# Reshaping a minibinder against a TraR/DksA family regulator

The target is a TraR/DksA family transcriptional regulator from Desulfuromonadales, or possibly one domain of it: MENTIREKLRKRLLISREDLLAEVREQVSEAAELRDEGSADVADAGLTDDLREKLHLMSERQRERIFSIDAALEKLDAGTYGLCAECEEPIDVHRLEAWPEARLCVACKQEQEQREKARRGPGQGTL

The starting design is a 90-residue minibinder: MVEFFLNLLREILERAREHPHSSAEERHEYWNAFFRALENLLVFAEQERRRRAEEGEEGDEEEEEEEEEMRRELDEIFQEGLELYDRPAN

Predicted structure:
């Protein structure tokens, strides 16, 4: 992989990470400001509503996205970026250009999805 | 049980503050534990709210003040968690 492509992908990863966390911080700050001003909308929020909001802002899906980004950045720093985490073969550059935080090649990703479908129960009609 | 989970969240934050994560994997596992503690706190808080409603209890002024104090503390815990989470892995 050329250095110019690697640095372009690094920059995209950093922007994606900052965009995600900046949005969360903004929403947290807005909620705190409304509470300090005594807004009726914020003042009516109970503890359970507040917890749901926080869990929604940082869902499991969002945390997995950040993990994939951080892992890709770590591999860029270590010089191992672009290797599949399961089989250690190179990931197709076109896949990485479309999805810079991809951890698995297409084949290993398909295997993971099959394992997840089997664990969730019958989605194929043969179980 | 709310106070138990708040203490757990504080301990998680204290450990993260003293020992920054060294890898993306450690950061991920650490923050999943933090958010699992938040999920457990929500489950317990929902159960307690339903219990009080079934028994005909209304929140009095002291209970409302205690809940508001817990919400403020939760906001501080969550904001510090985001700041620590925003730190890049070394």
């Amino acid at each position: 992989m050329e250095n110019t492509i690697r640095e372009k992908l690094r920059k995209r990863l950093l922007i994606s990470r900052e965009d995600l966390l900046a949005e969360v911080r903004e929403q947290v700050s807005e909620a705190a400001e409304l509470r300090d001003e005594g807004s009726a909308d914020v003042a009516d929020a109970g503890l359970t509503d507040d917890l749901r909001e926080k869990l929604h802002l940082m869902s499991e899906r969002q945390r997995e996205r950040i993990f994939s980004i951080d892992a890709a950045l770590e591999k860029l720093d270590a010089g191992t970026y672009g290797l599949c985490a399961e089989c250690e073969e190179p990931i197709d550059v076109h896949r990485l250009e479309a999805w810079p935080e991809a951890r698995l090649c297409v084949a290993c990703k398909q295997e993971q999805e099959q394992r997840e479908k089997a664990r969730r129960g019958p989605g194929q009609g043969t179980l | 049980m709310v106070e138990f989970f708040l203490n757990l969240l504080r301990e998680i934050l204290e450990r993260a503050r003293e020992h920054p994560h060294s890898s993306a994997e450690e950061r991920h596992e650490y923050w999943n534990a933090f958010f699992r503690a938040l999920e457990n706190l929500l489950v317990f808080a929902e159960q307690e709210r339903r219990r009080r409603a079934e028994e005909g209890e209304e929140g009095d002024e002291e209970e409302e003040e205690e809940e508001e104090e817990m919400r403020r503390e939760l906001d501080e815990i969550f904001q510090e968690g985001l700041e620590l989470y925003d730190r890049p892995a070394n």

The site is largely helical. It combines nonpolar target residues, including V24, V28, L47, L51, L55, M58 and F67, with charged ones such as R35, R52, K54 and R63. The binder meets it with helices 2 and 3.

Each variant is built on the best design so far, the incumbent, and compared with it. Every structure, gain, loss and neutral effect described here is a computational estimate, not a measurement.

1. The first variant combines F35Y, E46P and F78A. Binder F35 rests on target M58 and R63, E46 touches target T48 and pairs with R52, and F78 lies against target V28 and K54. The result is far inferior by the score, with no reliable binding pose. Proline may disrupt helix 2 and alanine may leave a cavity, but their effects cannot be separated.

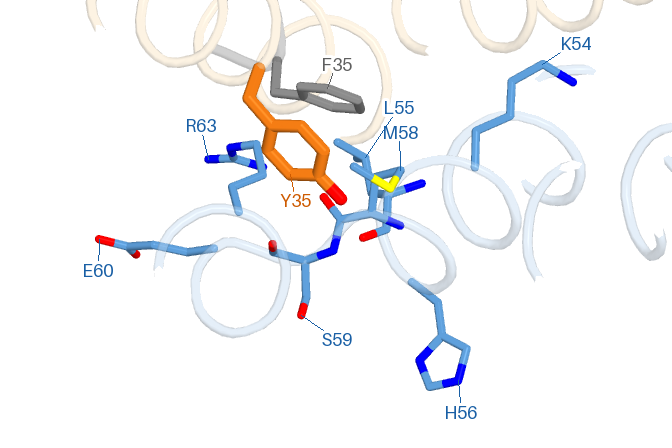
F35Y overlaid on the earlier pose near target M58 and R63, with the old side chain gray, the new one orange and target residues blue. These views use one predicted model apiece and draw its polar contacts as dashes; only those that persist from model to model count as bonds in the text.

2. Next come A24K, L42V, F78Y and D86E. Binder A24 sits against target F67, D70 and A71, L42 against T48, L51, R52 and L55, and F78 against V28 and K54, while D86 pairs with target R17 and R25. The set is predicted to diminish binding greatly, and the binder cannot be placed with confidence. Crowding at position 24 or lost reach at 42 could contribute.

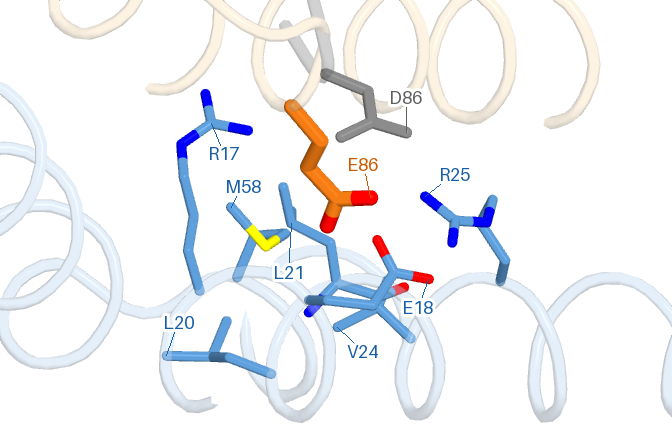
D86E superimposed on the earlier pose, near target R17, L21 and R25.

3. The single replacement L41F alters a helix 2 leucine that touches target L51. The modelled interface improves, and this variant becomes the incumbent. F41 reaches target L47 as well as L51, so the larger ring probably covers this nonpolar patch better. Elsewhere, binder R71 gains a salt bridge to target D50, while binder D86 loses one to R17.

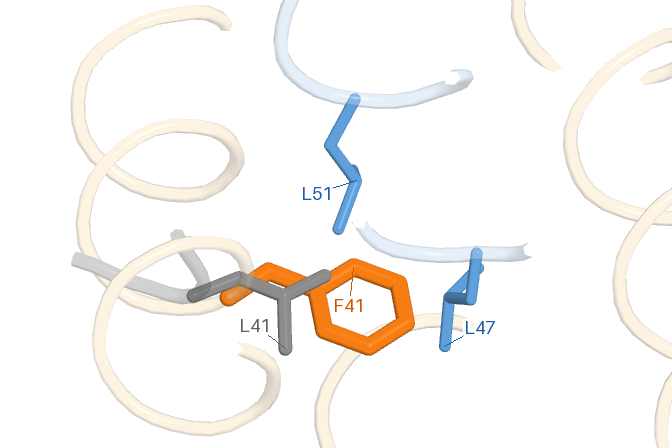
L41F with target L47 and L51.

4. N90Q lengthens the binder's last residue, which has no lasting contact with the target. It is predicted to be neutral and is not kept. Q90 also stays clear of the interface, which likely explains the result, although binder R87 gains a backbone hydrogen bond to target R17.

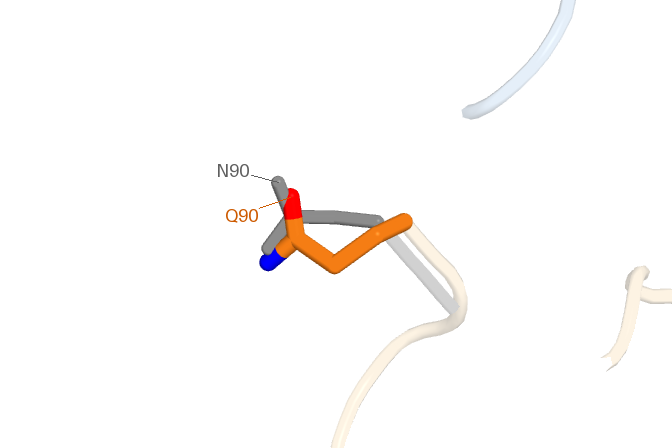
N90Q, with no target residue near enough to be drawn.

5. E39V, L42F and E68K are applied together. Binder E39 touches target L55, L42 sits among T48, L51, R52 and L55, and E68 has no regular partner. The combination is computed to be unfavorable. V39 and F42 keep the same neighbors and K68 finds none, but binder E46 loses its salt bridge to target R52. The bulkier ring may disturb that nearby pair.

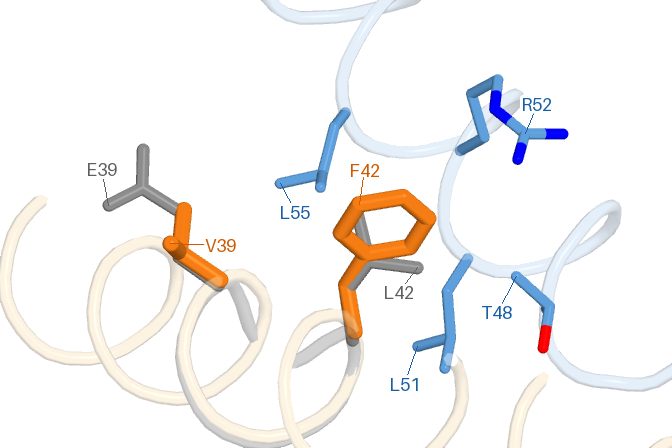
L42F and E39V beside target T48, L51, R52 and L55.

6. This variant carries E25M, A45S, R71S and R87L. Binder R71 forms salt bridges with target D44 and D50 and lies on G46 and L47; the other three only graze the target. The modelled interface deteriorates. M25 reaches target F67 and the L87 backbone bonds to R17, but S45 has no partner and S71 retains only L47. Binder F41 also leaves target L47 and L51, suggesting that the small serines support this region poorly.

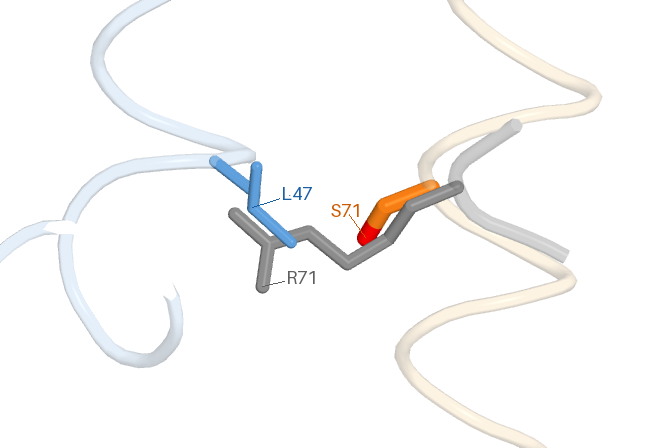
R71S near target L47, with the old binder overlaid on the new pose.

7. A45L, L74W and D86M follow. Binder A45 skims target L47, T48 and L51, L74 rests on L51 and K54, and D86 pairs with target R25. The replacements are predicted to be strongly deleterious. All three new side chains find packing partners, and W74 hydrogen-bonds to target D50. However, the pairing with R25 goes, as do binder E67's bond to the target L47 backbone and binder R71's contact with G46. Extra bulk may hold the binder off that stretch.

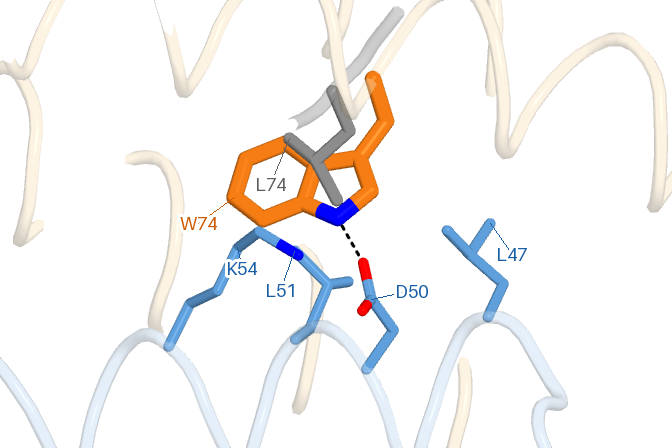
L74W among target L47, D50, L51 and K54.

8. E39Q, E67M and D75G remove three acidic side chains. Binder E39 touches target L55, E67 bonds to the target L47 backbone, and D75 pairs with target R35 and K54. Predicted binding falls sharply. The binder shifts, Q39 only brushes the target, M67 and G75 make no stable contact, and F41 loses its packing. Glycine is a plausible cause, since it removes salt bridges and tends to weaken helices.

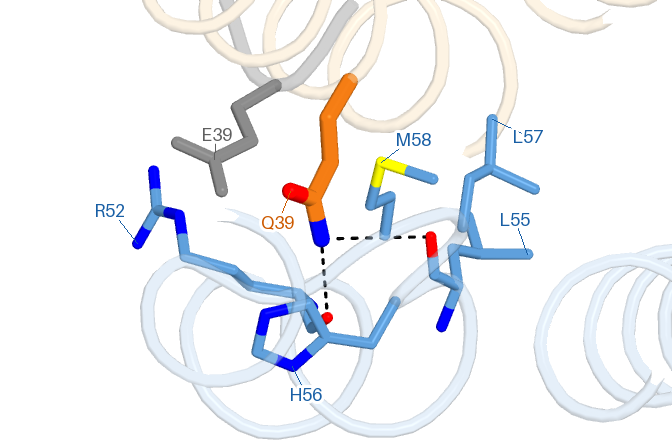
E39Q near target L55 and H56, with the old binder superimposed on the new pose.

9. The replacements here are S22T, F35Y, L42F and E46H. Binder S22 is a loop residue away from the target, F35 contacts target M58 and R63, L42 lies by L51 and L55, and E46 pairs with R52. The variant is inferior by the score. Y35 adds target L55 and F42 keeps its neighbors, but H46 merely grazes T48. As in variant 5, F42 coincides with loss of the R52 salt bridge, and either could be responsible.

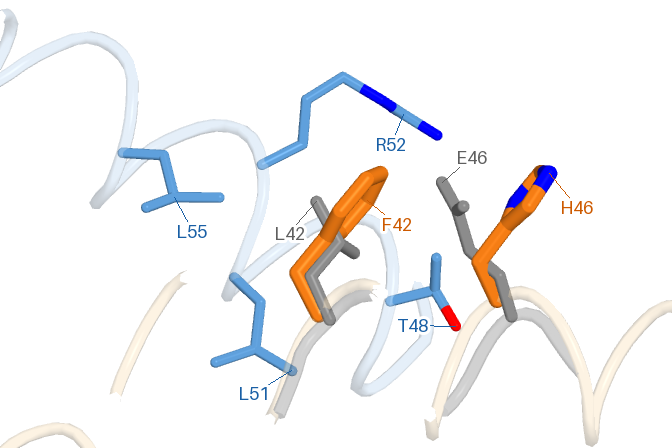
L42F and E46H with target T48, L51, R52 and L55.

10. E46L joins F78T, Q79D and Y85L. In the incumbent, E46 pairs with target R52, F78 and Q79 share target V28, and Y85 covers M58 and I66. The set is computed to be unfavorable. The pose moves: L46 meets target V42, L85 meets L21, T78 scarcely reaches V28, and D79 loses contact. Removing two aromatic rings probably loosens the seating of helix 3.

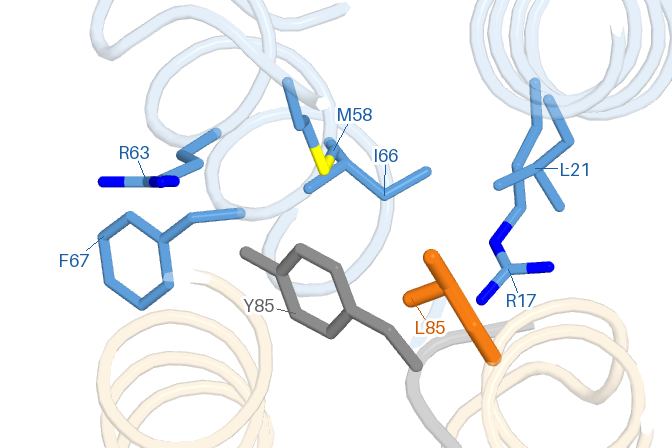
Y85L near target R17, L21, M58 and I66.

11. N32D, D75E and Q79R change three polar residues. Binder N32 hydrogen-bonds to target R63, D75 pairs with R35 and K54, and Q79 touches V28. The modelled interface deteriorates greatly. D32 forms a salt bridge with target R63 and R79 stays on V28, but E75 misses K54 and binder F41 loses its contacts. Side-chain length may matter alongside charge at position 75.

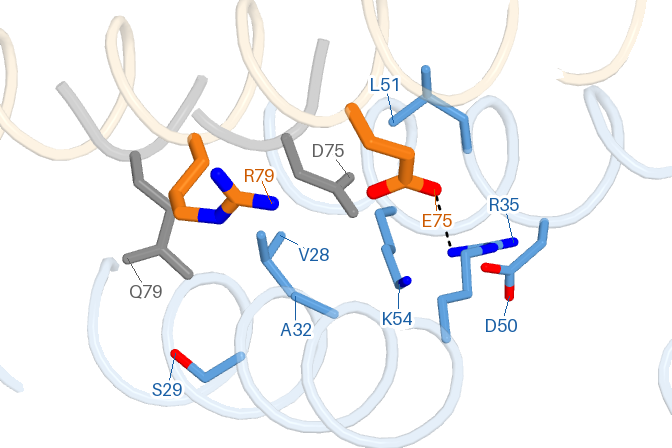
D75E and Q79R with target V28, R35, D50 and K54.

12. A24H, F41Y and E46V all fall in helix 2. Binder A24 sits against target D70 and A71, F41 covers L47 and L51, and E46 pairs with R52. This variant is far inferior by the score. No dependable pose emerges, so contacts cannot explain the loss, though a hydroxyl facing leucines would be expected to fit poorly.

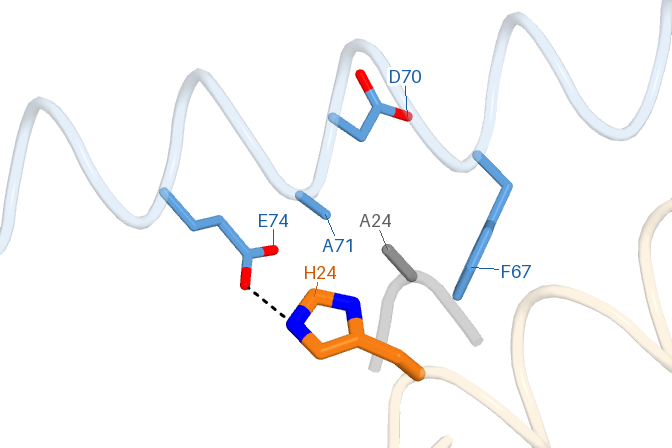
A24H near target F67, D70, A71 and E74.

13. R49E, R71I and Q79L arrive together. Binder R49 touches target A45 and lies near the like-charged R52. Binder R71 pairs with target D44 and D50 but is close to R35, and Q79 touches V28. The combination is predicted to boost binding and becomes the incumbent. E49 rests on target T48, I71 on R35, G46, L47 and D50, and L79 on R25 and V28. Reduced repulsion and added nonpolar packing may together outweigh the lost salt bridges.

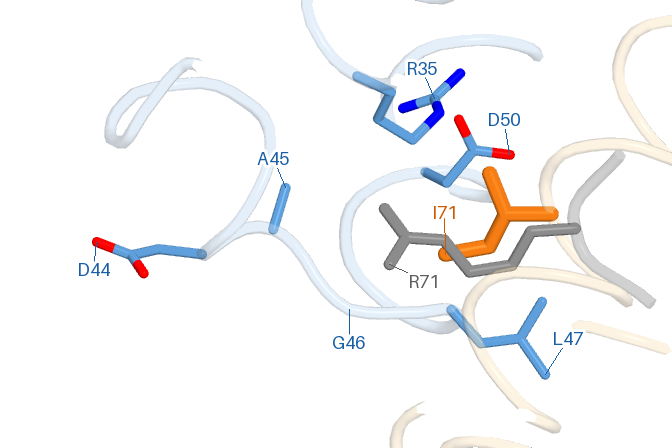
R71I beside target R35, G46, L47 and D50.

14. This variant contains F5H, H28K, E64R and E67A. Binder F5 and E64 lack steady partners, H28 contacts target R63, E64 and F67, and binder E67 bonds to the target L47 backbone. The net effect is computed to be neutral, so the incumbent stays. K28 retains only target F67 and A67 loses contact, while binder W31 gains F67 and binder E39 pairs with R63. These gains may offset the losses.

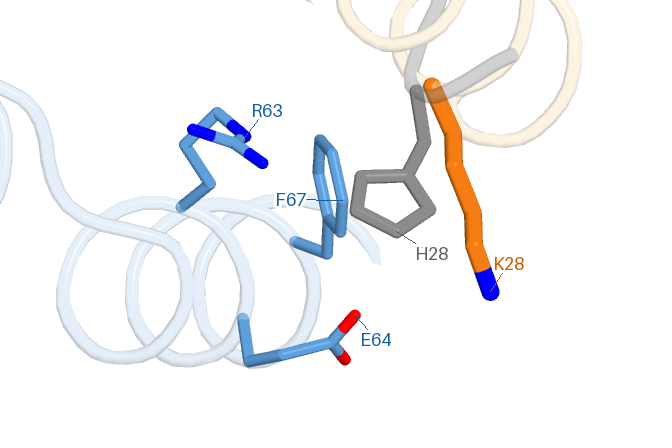
H28K with target R63, E64 and F67.

15. R27D, L38F, F41Y and F78M span both contact helices. Binder R27 pairs with target D70, L38 touches L55, F41 covers L47 and L51, and F78 meets V24, V28 and K54. The set is predicted to be highly deleterious and yields no trustworthy pose. D27 could repel target D70, and F41Y recurs from variant 12, but neither is tested alone.

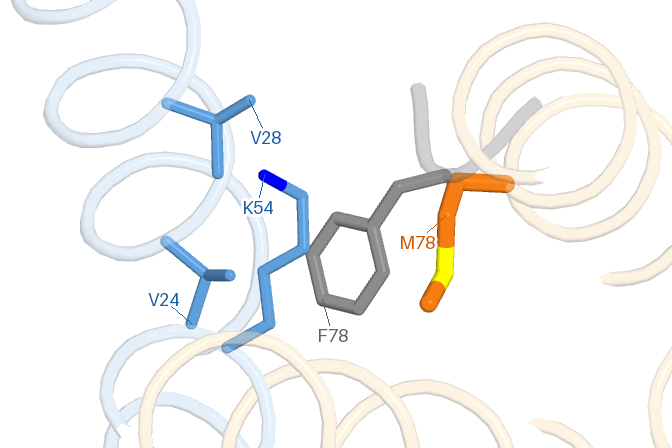
F78M overlaid on the earlier pose, near target V24, V28 and K54.

16. H28R, W31M, F35M and E68Q are next. Binder H28, W31 and F35 all touch target R63, with H28 also on E64 and F67 and F35 on M58; binder E68 has no steady partner. The variant is superior by the score and becomes the incumbent. R28 keeps target F67, and both methionines contact M58 and R63, with M31 extending to F67 and M35 to L55. Q68 hydrogen-bonds to the backbone of target A43 and A45. Flexible packing, the new loop bonds or both may account for the gain.

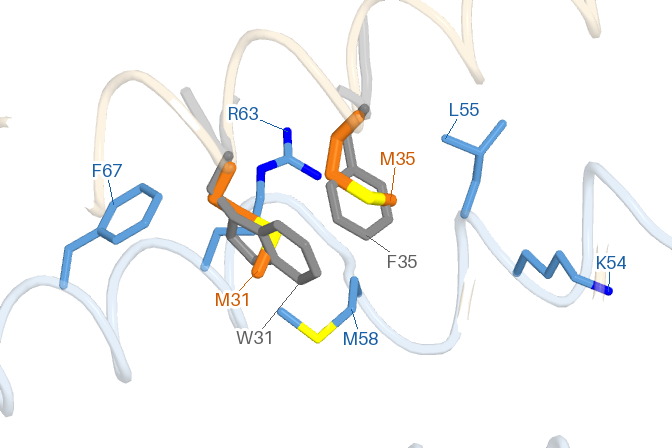
F35M and W31M with target L55, M58, R63 and F67.

17. E49K reverses the charge of a binder residue resting on target T48. It is predicted to be neutral and is not carried forward. K49 only brushes T48, and binder Q68 loses its bond to target A43. A negative charge at position 49 therefore seems dispensable.

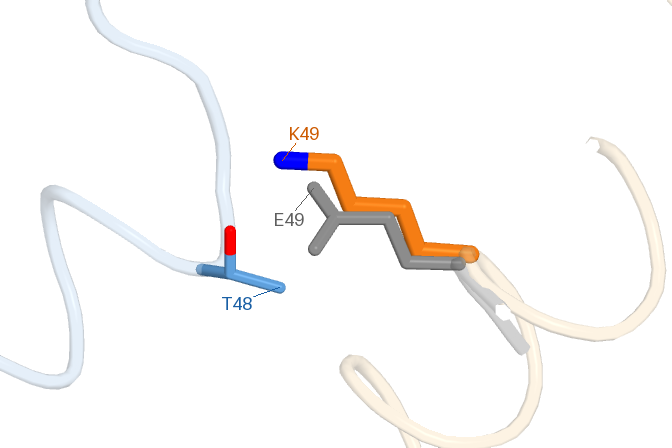
E49K beside target T48.

The best design is variant 16, which carries H28R, W31M, F35M, L41F, R49E, E68Q, R71I and Q79L. It is far superior to the start by the score, and its interface is predicted with confidence.

Its sequence is: MVEFFLNLLREILERAREHPHSSAEERREYMNAFMRALENFLVFAEQEERRRAEEGEEGDEEEEEEEQEMIRELDEIFLEGLELYDRPAN

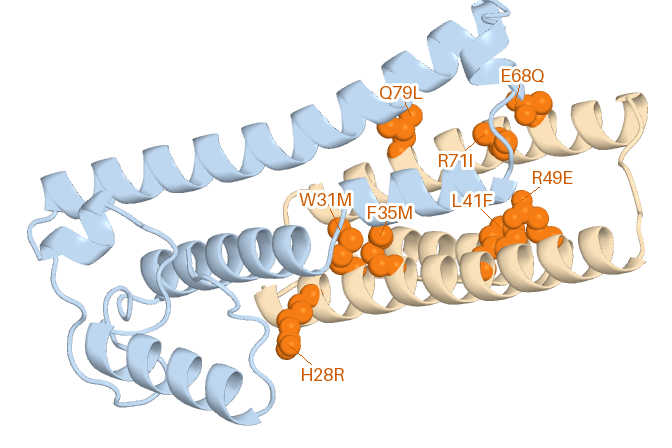
The final complex, with the target pale blue, the binder pale orange and side chains that differ from the start as orange spheres.

For this target, the predictions favor close-fitting nonpolar side chains along two binder helices. On helix 2, the clearest preference is phenylalanine at 41 over target L47 and L51, the only gain traced to a single replacement. Binder L38 and L42 cover target L55, while methionines at 31 and 35 suit the surface around M58 and R63. On helix 3, isoleucine at 71 meets target G46 and L47. Binder F78, L79 and L82 cover the V24 and V28 patch, and Y85 reaches L21, I66 and F67.

Around this core, the favored design keeps acidic residues opposite the target's basic ones: binder E46 with R52, D75 with R35 and K54, and D86 with R17 and R25. Glutamine at 68 bonds to the target's loop backbone. Positions 49 and 90 tolerate the single replacements tried.

The predictions disfavor variants that put tyrosine at 41, resize L42, enlarge A24 or L74, or replace E46, D75, F78 or D86. These cautions all come from combined replacements, so individual blame is uncertain. Added bulk appears to help only where it leaves the neighboring packing largely intact.